# Mutations at a two-helix interface on a CAT RNA-binding domain

## The surface and the starting design

The binder covers a patch where one helix of the target lies beside its strands and the loops between them. The patch is greasy along its middle and dotted with charged side chains. The target is a CAT RNA-binding domain-containing protein from Streptococcaceae, and the binder is a 77-residue minibinder that meets it with two helices. Every structure and every binding outcome here is computed; none is measured.

Target sequence: MQISKILNNNVVITEKDQAEVVAMGRGLAFGKKIGDQIAVDKIEKFYTLKGDESSRVDELYDELSFNA

Starting binder sequence: MSKETKKEIEKLWKKAIKLLKYPHKLDKEREKAAKKVKETGDEEAGEKVRELGRKIENTYYEIEDTFDKIAEVRANN

Structure prediction before any mutation:
């Protein structure tokens, strides 16, 4: 499973079985970058993205500016 | 999937994205406090590290809850 997007240190988007999933786990993305393999045993939960949800999440992530 | 369901899912994703961006800011503050503890042993900075850790953990709890709700709404459509 490779990281396709890093949402924060504990949450990434990855591809599993030709589907994109949001994977959550403590330190899952720490010291990682896009394209890196994730430690599957660190995944605590994941949620399968369906339809065009992945591209919509990307749009929302860019649109919702909460950084100063 | 109905328009009502799509709107609910959209609202939940907006909430989730806001929550996902919040820990980054808290982590920066926690790293600053942790550095001060390492350099000076400041007890007040140590308490701040623990407080920020709790806020970060609670935020991830809300993120999980929000994702669980999205999956639930999808399953019930």
């Amino acid at each position: 499973m490779q990281i396709s997007k890093i949402l924060n240190n504990n949450v990434v988007i990855t591809e599993k079985d030709q589907a994109e999933v949001v994977a959550m786990g403590r330190g899952l993305a720490f010291g990682k970058k896009i394209g890196d393999q994730i430690a599957v045993d660190k995944i605590e939960k994941f949620y399968t993205l369906k339809g065009d949800e992945s591209s919509r999440v990307d749009e929302l992530y860019d649109e919702l500016s909460f950084n100063a | 999937m109905s328009k009502e369901t799509k709107k609910e899912i959209e609202k939940l994703w907006k909430k989730a994205i806001k929550l996902l961006k919040y820990p980054h800011k808290l982590d920066k503050e926690r790293e600053k406090a942790a550095k001060k503890v390492k350099e000076t042993g400041d007890e007040e900075a140590g308490e701040k590290v623990r407080e920020l850790g709790r806020k970060i953990e609670n935020t991830y709890y809300e993120i999980e809850d929000t994702f669980d709700k999205i999956a639930e709404v999808r399953a019930n459509n």

On the target, the greasy part includes L7, V11, V22 and M24 from the strand side and V57, L60 and L64 from the helix. Charged residues surround it: K45, K50, E53 and R56 among them.

In the starting model, binder helix 1 places W13 on L49, E53 and V57, I17 on L60, Y61 and L64, and L20 on L7 and V11. Binder helix 2 sets Y60 against N8, N10 and V11, and F67 against V22, M24 and Y47. Near its end, R74 sits between K50 and E53.

Each round below mutates the incumbent, the best design so far.

## Round 1: R74H

For the R74H variant, predicted target affinity versus the incumbent is higher, and it becomes the new incumbent. Binder R74 packs on target K50 and forms a salt bridge with E53. H74 keeps the K50 contact, packs on E53 and hydrogen-bonds to it. A likely reason is charge: arginine places a full positive charge beside K50, whereas histidine is mostly neutral at ordinary pH. Elsewhere, binder E64 gains a salt bridge with K45, while E57 loses one with R26.

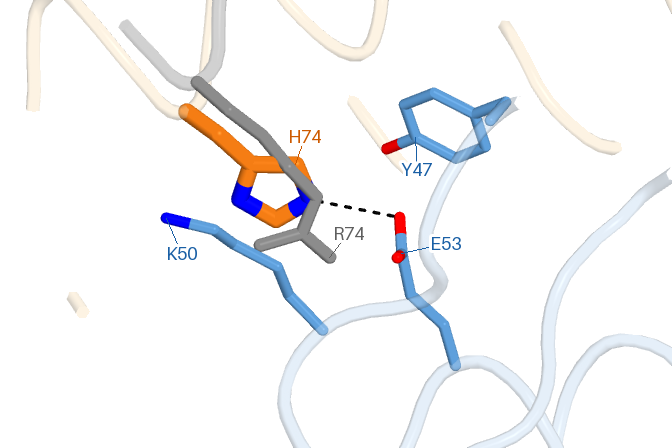
Close-up of R74H, with the old binder side chain in gray, the new one in orange and target residues Y47, K50 and E53 in blue. In every panel, a dashed line is a polar contact in that particular model; the description keeps to bonds found in a majority of the models.

## Round 2: E10I

Predicted binding affinity following E10I turns out lower, so the incumbent stays. Binder E10, on helix 1, packs on target R56 and pairs with it in a salt bridge. I10 still packs on R56 and adds L60, but it has no charge to offer. The probable cost is that lost pairing, which the extra greasy contact does not appear to repay.

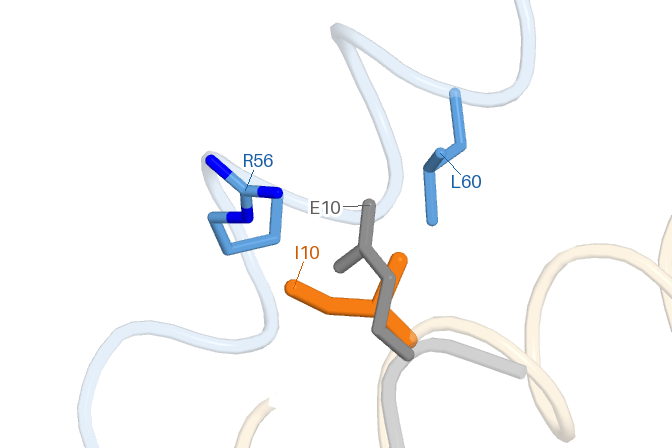
Close-up of E10I beside target residues R56 and L60.

## Round 3: Y60W

The Y60W variant is predicted to bind the target worse than the incumbent, and it is not carried forward. Binder Y60, on helix 2, hydrogen-bonds to target N8 and packs on N8 and N10. W60 gives up N8, keeps N10 and reaches V11 and M24. Meanwhile, binder I63 loses its own contact with M24. Bulk is the likely problem: tryptophan is the largest side chain, and here it seems to gain some contacts at the expense of others.

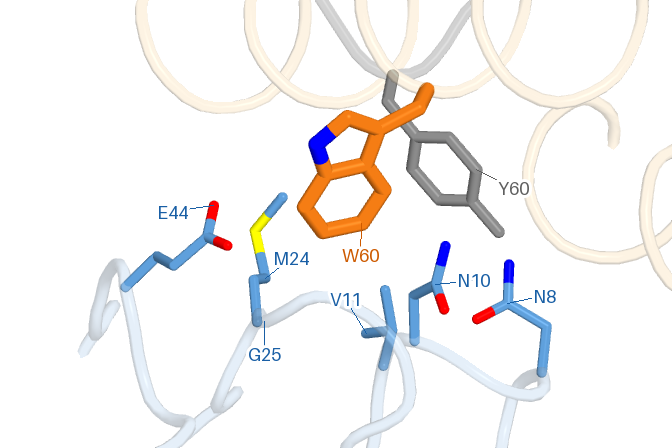
Close-up of Y60W, with target residues N8, N10, V11, M24, G25 and E44.

## Round 4: W13F and E64M

For the variant carrying W13F and E64M, predicted target affinity versus the incumbent is far lower, and the incumbent stays. Binder W13 packs on target L49, E53 and V57 and hydrogen-bonds to E53; binder E64 forms a salt bridge with K45. The model finds no dependable placement for the double mutant, so its new contacts cannot be read. Phenylalanine is smaller and cannot hydrogen-bond through its side chain, and methionine has no charge for K45. Either loss could matter, and this round does not separate them.

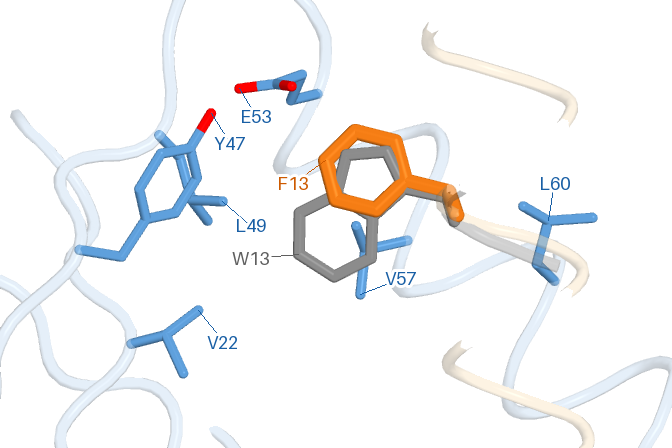
Close-up of W13F, laid onto the earlier design's pose, with target residues V22, Y47, L49, E53, V57 and L60.

## Round 5: K14M and I17S

Predicted binding affinity following K14M and I17S turns out much lower, and neither mutation is kept. Both positions are on binder helix 1. K14 packs on target L60 but has its positive charge close to that of R56; I17 packs on L60, Y61 and L64. No reliable pose emerges for the pair. Serine is small and polar, a poor replacement for isoleucine on a greasy surface, which may account for part of the loss. The share due to K14M stays unknown.

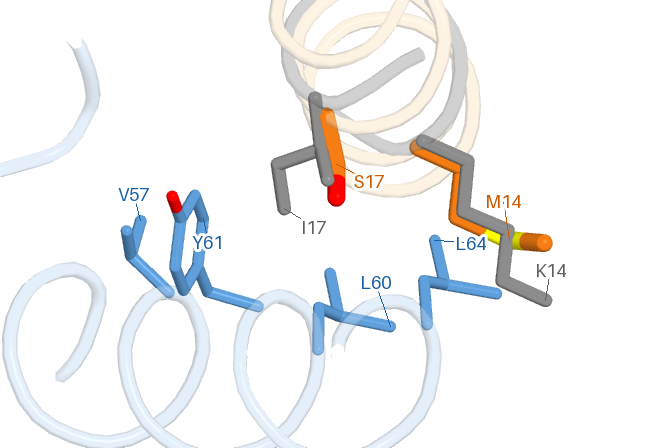
Close-up of K14M and I17S, laid onto the earlier design's pose, with target residues V57, L60, Y61 and L64.

## Round 6: I70T and A71V

The variant with I70T and A71V is predicted to bind the target far worse, leaving the incumbent in place. Both residues are on binder helix 2, and neither does much in the incumbent's model: I70 only grazes target E53, and A71 has no lasting contact. The mutant's placement is too uncertain to interpret. The contacts therefore do not explain the size of the drop, nor show which mutation causes it.

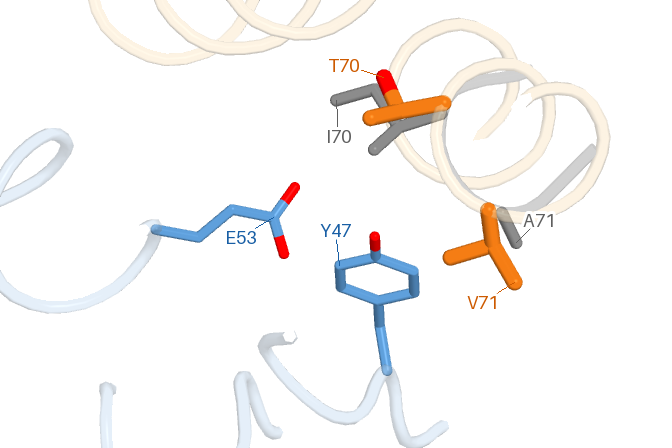
Close-up of I70T and A71V, laid onto the earlier design's pose, with target residues Y47 and E53.

## Round 7: L20I and Y60F

For the variant carrying L20I and Y60F, predicted target affinity versus the incumbent is far higher, and both mutations are carried forward in a new incumbent. I20 still packs on target L7 and keeps its backbone hydrogen bond to N8, but exchanges V11 for L60. F60 loses Y60's hydrogen bond to N8 and packs on N10, V11, M24, G25, R26 and E44.

The whole pose shifts as well. Binder W13 adds R56, and K21 gains L60 and a salt bridge with E63, while E10 loses its salt bridge with R56. A plausible reason is that phenylalanine, lacking tyrosine's hydroxyl, is more at ease against greasy V11 and M24. The two mutations arrive together, however, so neither can claim the gain.

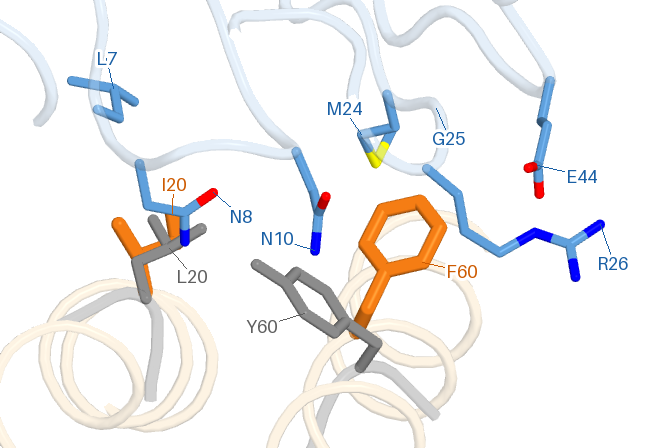
Close-up of L20I and Y60F, with target residues L7, N8, N10, M24, G25, R26 and E44.

## Round 8: H74E

Predicted binding affinity following H74E turns out much lower, and H74 remains. In the incumbent, binder H74 hydrogen-bonds to target Y47 and E53 and packs on Y47 and K50. E74 keeps a hydrogen bond to Y47 and gains a salt bridge with K50, but its negative charge now lies close to that of E53. That repulsion probably outweighs the new pairing.

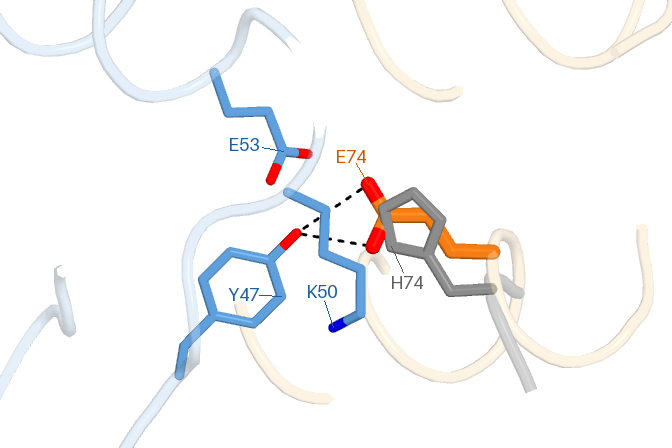
Close-up of H74E, with target residues Y47, K50 and E53.

## Round 9: E10S and R30Q

The variant with E10S and R30Q is predicted to bind the target worse than the incumbent, so neither mutation is kept. In the shifted pose, binder E10 makes only marginal contact with target R56, and S10 does the same. Binder R30, farther along helix 1, has no steady contact before or after its change to glutamine. Nothing in the contacts accounts for the loss, and the pair leaves its source open.

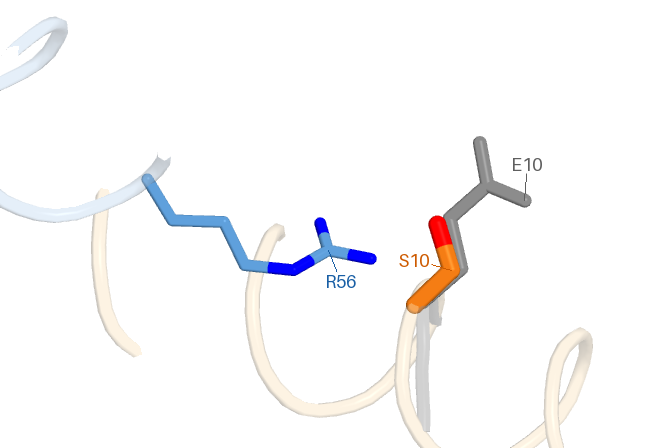
Close-up of E10S beside target residue R56.

## Round 10: E64R

For the E64R variant, predicted target affinity versus the incumbent is far lower, and the incumbent stands. Binder E64 packs on target M24 and K45, with its negative charge near that of E44. Arginine would ease the tension with E44 but bring a positive charge to K45. Repulsion there is a reasonable suspect, though the variant has no trustworthy pose to confirm it.

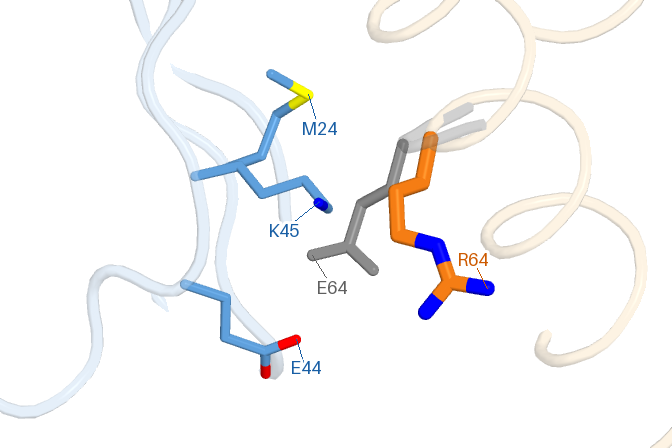
Close-up of E64R, laid onto the earlier design's pose, with target residues M24, E44 and K45.

## Round 11: W13F

Predicted binding affinity following W13F, now tested alone, turns out much lower, and W13 stays. F13 still packs on target L49, E53 and V57 and adds Y47, but it loses R56 and the hydrogen bond to E53. Neighboring contacts change too: binder E10 regains its salt bridge with R56, while K21 loses its own with E63. The smaller ring, unable to hydrogen-bond through its side chain, probably holds this spot less firmly.

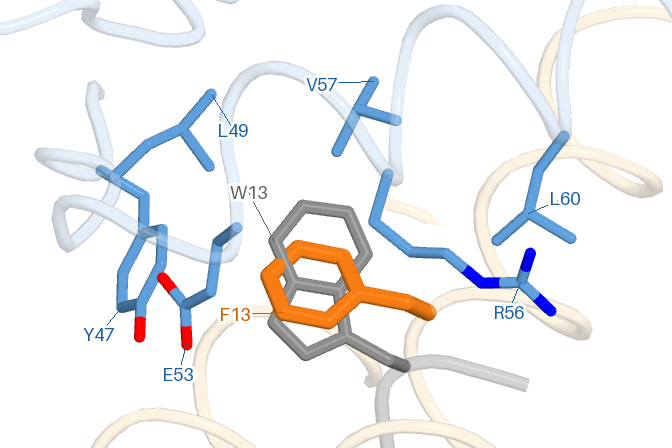
Close-up of W13F, with target residues Y47, L49, E53, R56, V57 and L60.

## Round 12: H24A

The H24A variant is predicted to bind the target worse, and it is set aside. On binder helix 1, the H24 side chain hydrogen-bonds to the backbone of target L7 and packs on N8 and L64. A24 keeps no steady contact with the target. Alanine is simply too small and nonpolar to replace those interactions, which likely explains the loss.

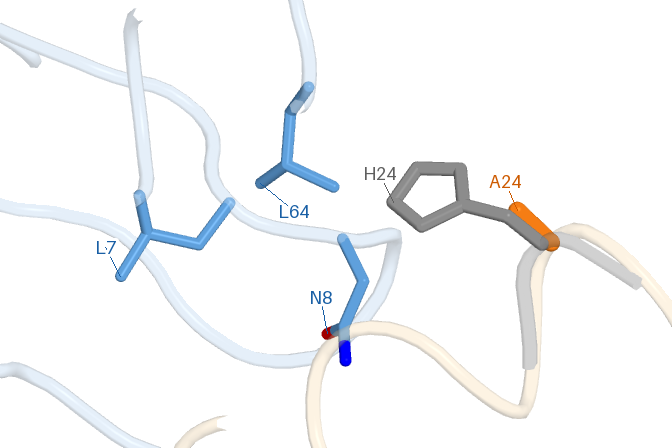
Close-up of H24A, with target residues L7, N8 and L64.

## Round 13: I17L

For the I17L variant, predicted target affinity versus the incumbent is lower, so I17 remains. Both side chains pack on target L60, and binder W13 even gains a contact with Y47. Isoleucine and leucine are equally greasy and similar in size, differing mainly in where they branch. The listed contacts do not explain the result.

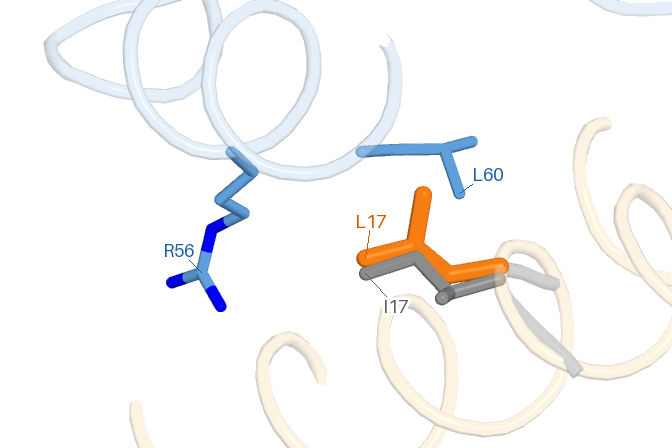
Close-up of I17L, with target residues R56 and L60.

## Round 14: E10S

Predicted binding affinity following E10S alone turns out about unchanged, and the incumbent is retained. S10 hydrogen-bonds to target R56, where E10 makes only slight contact. A small polar side chain seems adequate here. By comparison, the loss seen with E10S and R30Q together may come from R30Q or from the combination.

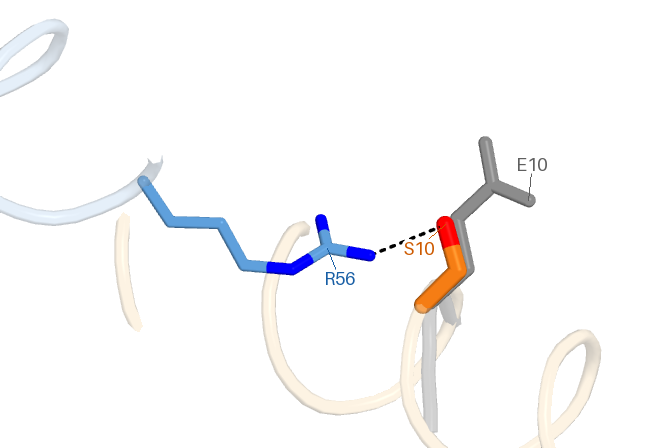
Close-up of E10S beside target residue R56.

## Round 15: W13Y and F67M

The variant with W13Y and F67M is predicted to bind the target far worse, and the incumbent holds. Binder W13 covers target L49, E53, R56 and V57, while F67 on helix 2 packs on V22, M24 and Y47. No firm pose is available for the mutant. Tyrosine is smaller than tryptophan, and methionine lacks an aromatic ring, so either change could weaken the packing; their effects are not separated.

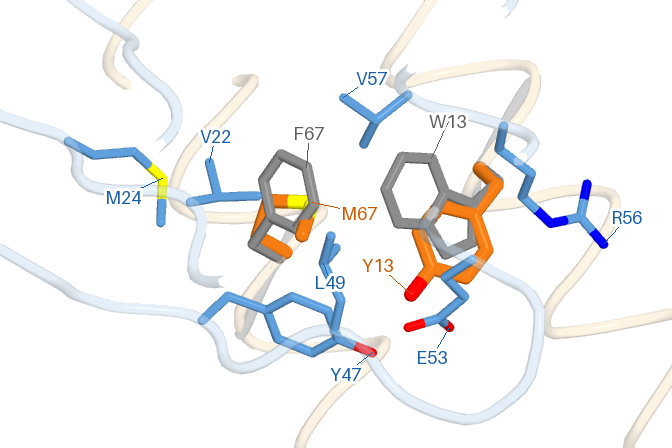
Close-up of W13Y and F67M, laid onto the earlier design's pose, with target residues V22, M24, Y47, L49, E53, R56 and V57.

## Round 16: E10S and W13F

For the variant carrying E10S and W13F, predicted target affinity versus the incumbent is far lower, and neither mutation is adopted. The pose shifts: F13 leaves target L49, E53 and V57 for R56, E59 and L60, and binder K21 loses its salt bridge with E63. Since E10S alone is nearly neutral and W13F alone is strongly unfavorable in the predictions, the loss of tryptophan is the likelier cause.

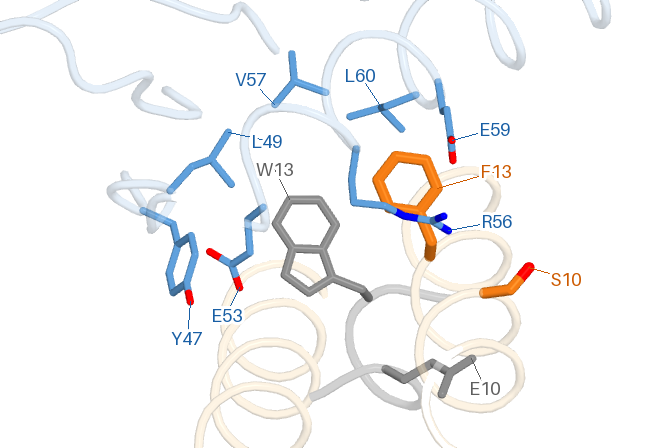
Close-up of E10S and W13F, with target residues Y47, L49, E53, R56, V57, E59 and L60.

## The final design

The best design overall is the incumbent from round 7, carrying R74H, L20I and Y60F. It is predicted to bind far better than the starting design, and its modelled interface is confident.

Final binder sequence: MSKETKKEIEKLWKKAIKLIKYPHKLDKEREKAAKKVKETGDEEAGEKVRELGRKIENTFYEIEDTFDKIAEVHANN

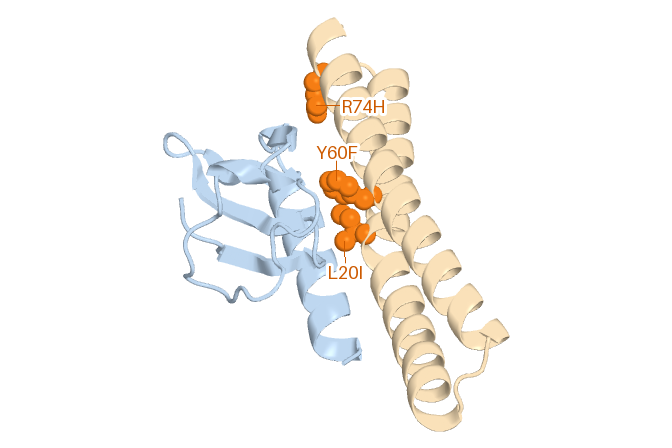
The whole final complex, with the target in pale blue, the binder in pale orange and the side chains that differ from the start as orange spheres.

## What this target wants from a binder

The predictions favor a large aromatic anchor at binder position 13, against target L49, E53, R56 and V57. Tryptophan is the best choice tried: phenylalanine alone costs much, and tyrosine fails in company with F67M. Position 60 favors an aromatic of moderate size near V11 and M24. Tryptophan does worse than tyrosine there, while phenylalanine appears in the best design, though always together with I20.

Along helix 1, the predictions favor isoleucine at 17 over leucine, and histidine at 24 over alanine. Position 10 is more forgiving: serine matches glutamate in the later pose, but isoleucine does worse in the earlier one, so a polar side chain facing R56 looks safer.

Charge needs care on helix 2. Position 74 favors histidine over arginine, and a negative charge beside E53 is best avoided. Position 64 favors glutamate near K45; arginine there is strongly disfavored. Positions 14, 30, 67, 70 and 71 are changed only alongside others, so the predictions support leaving them alone but do not show what each contributes.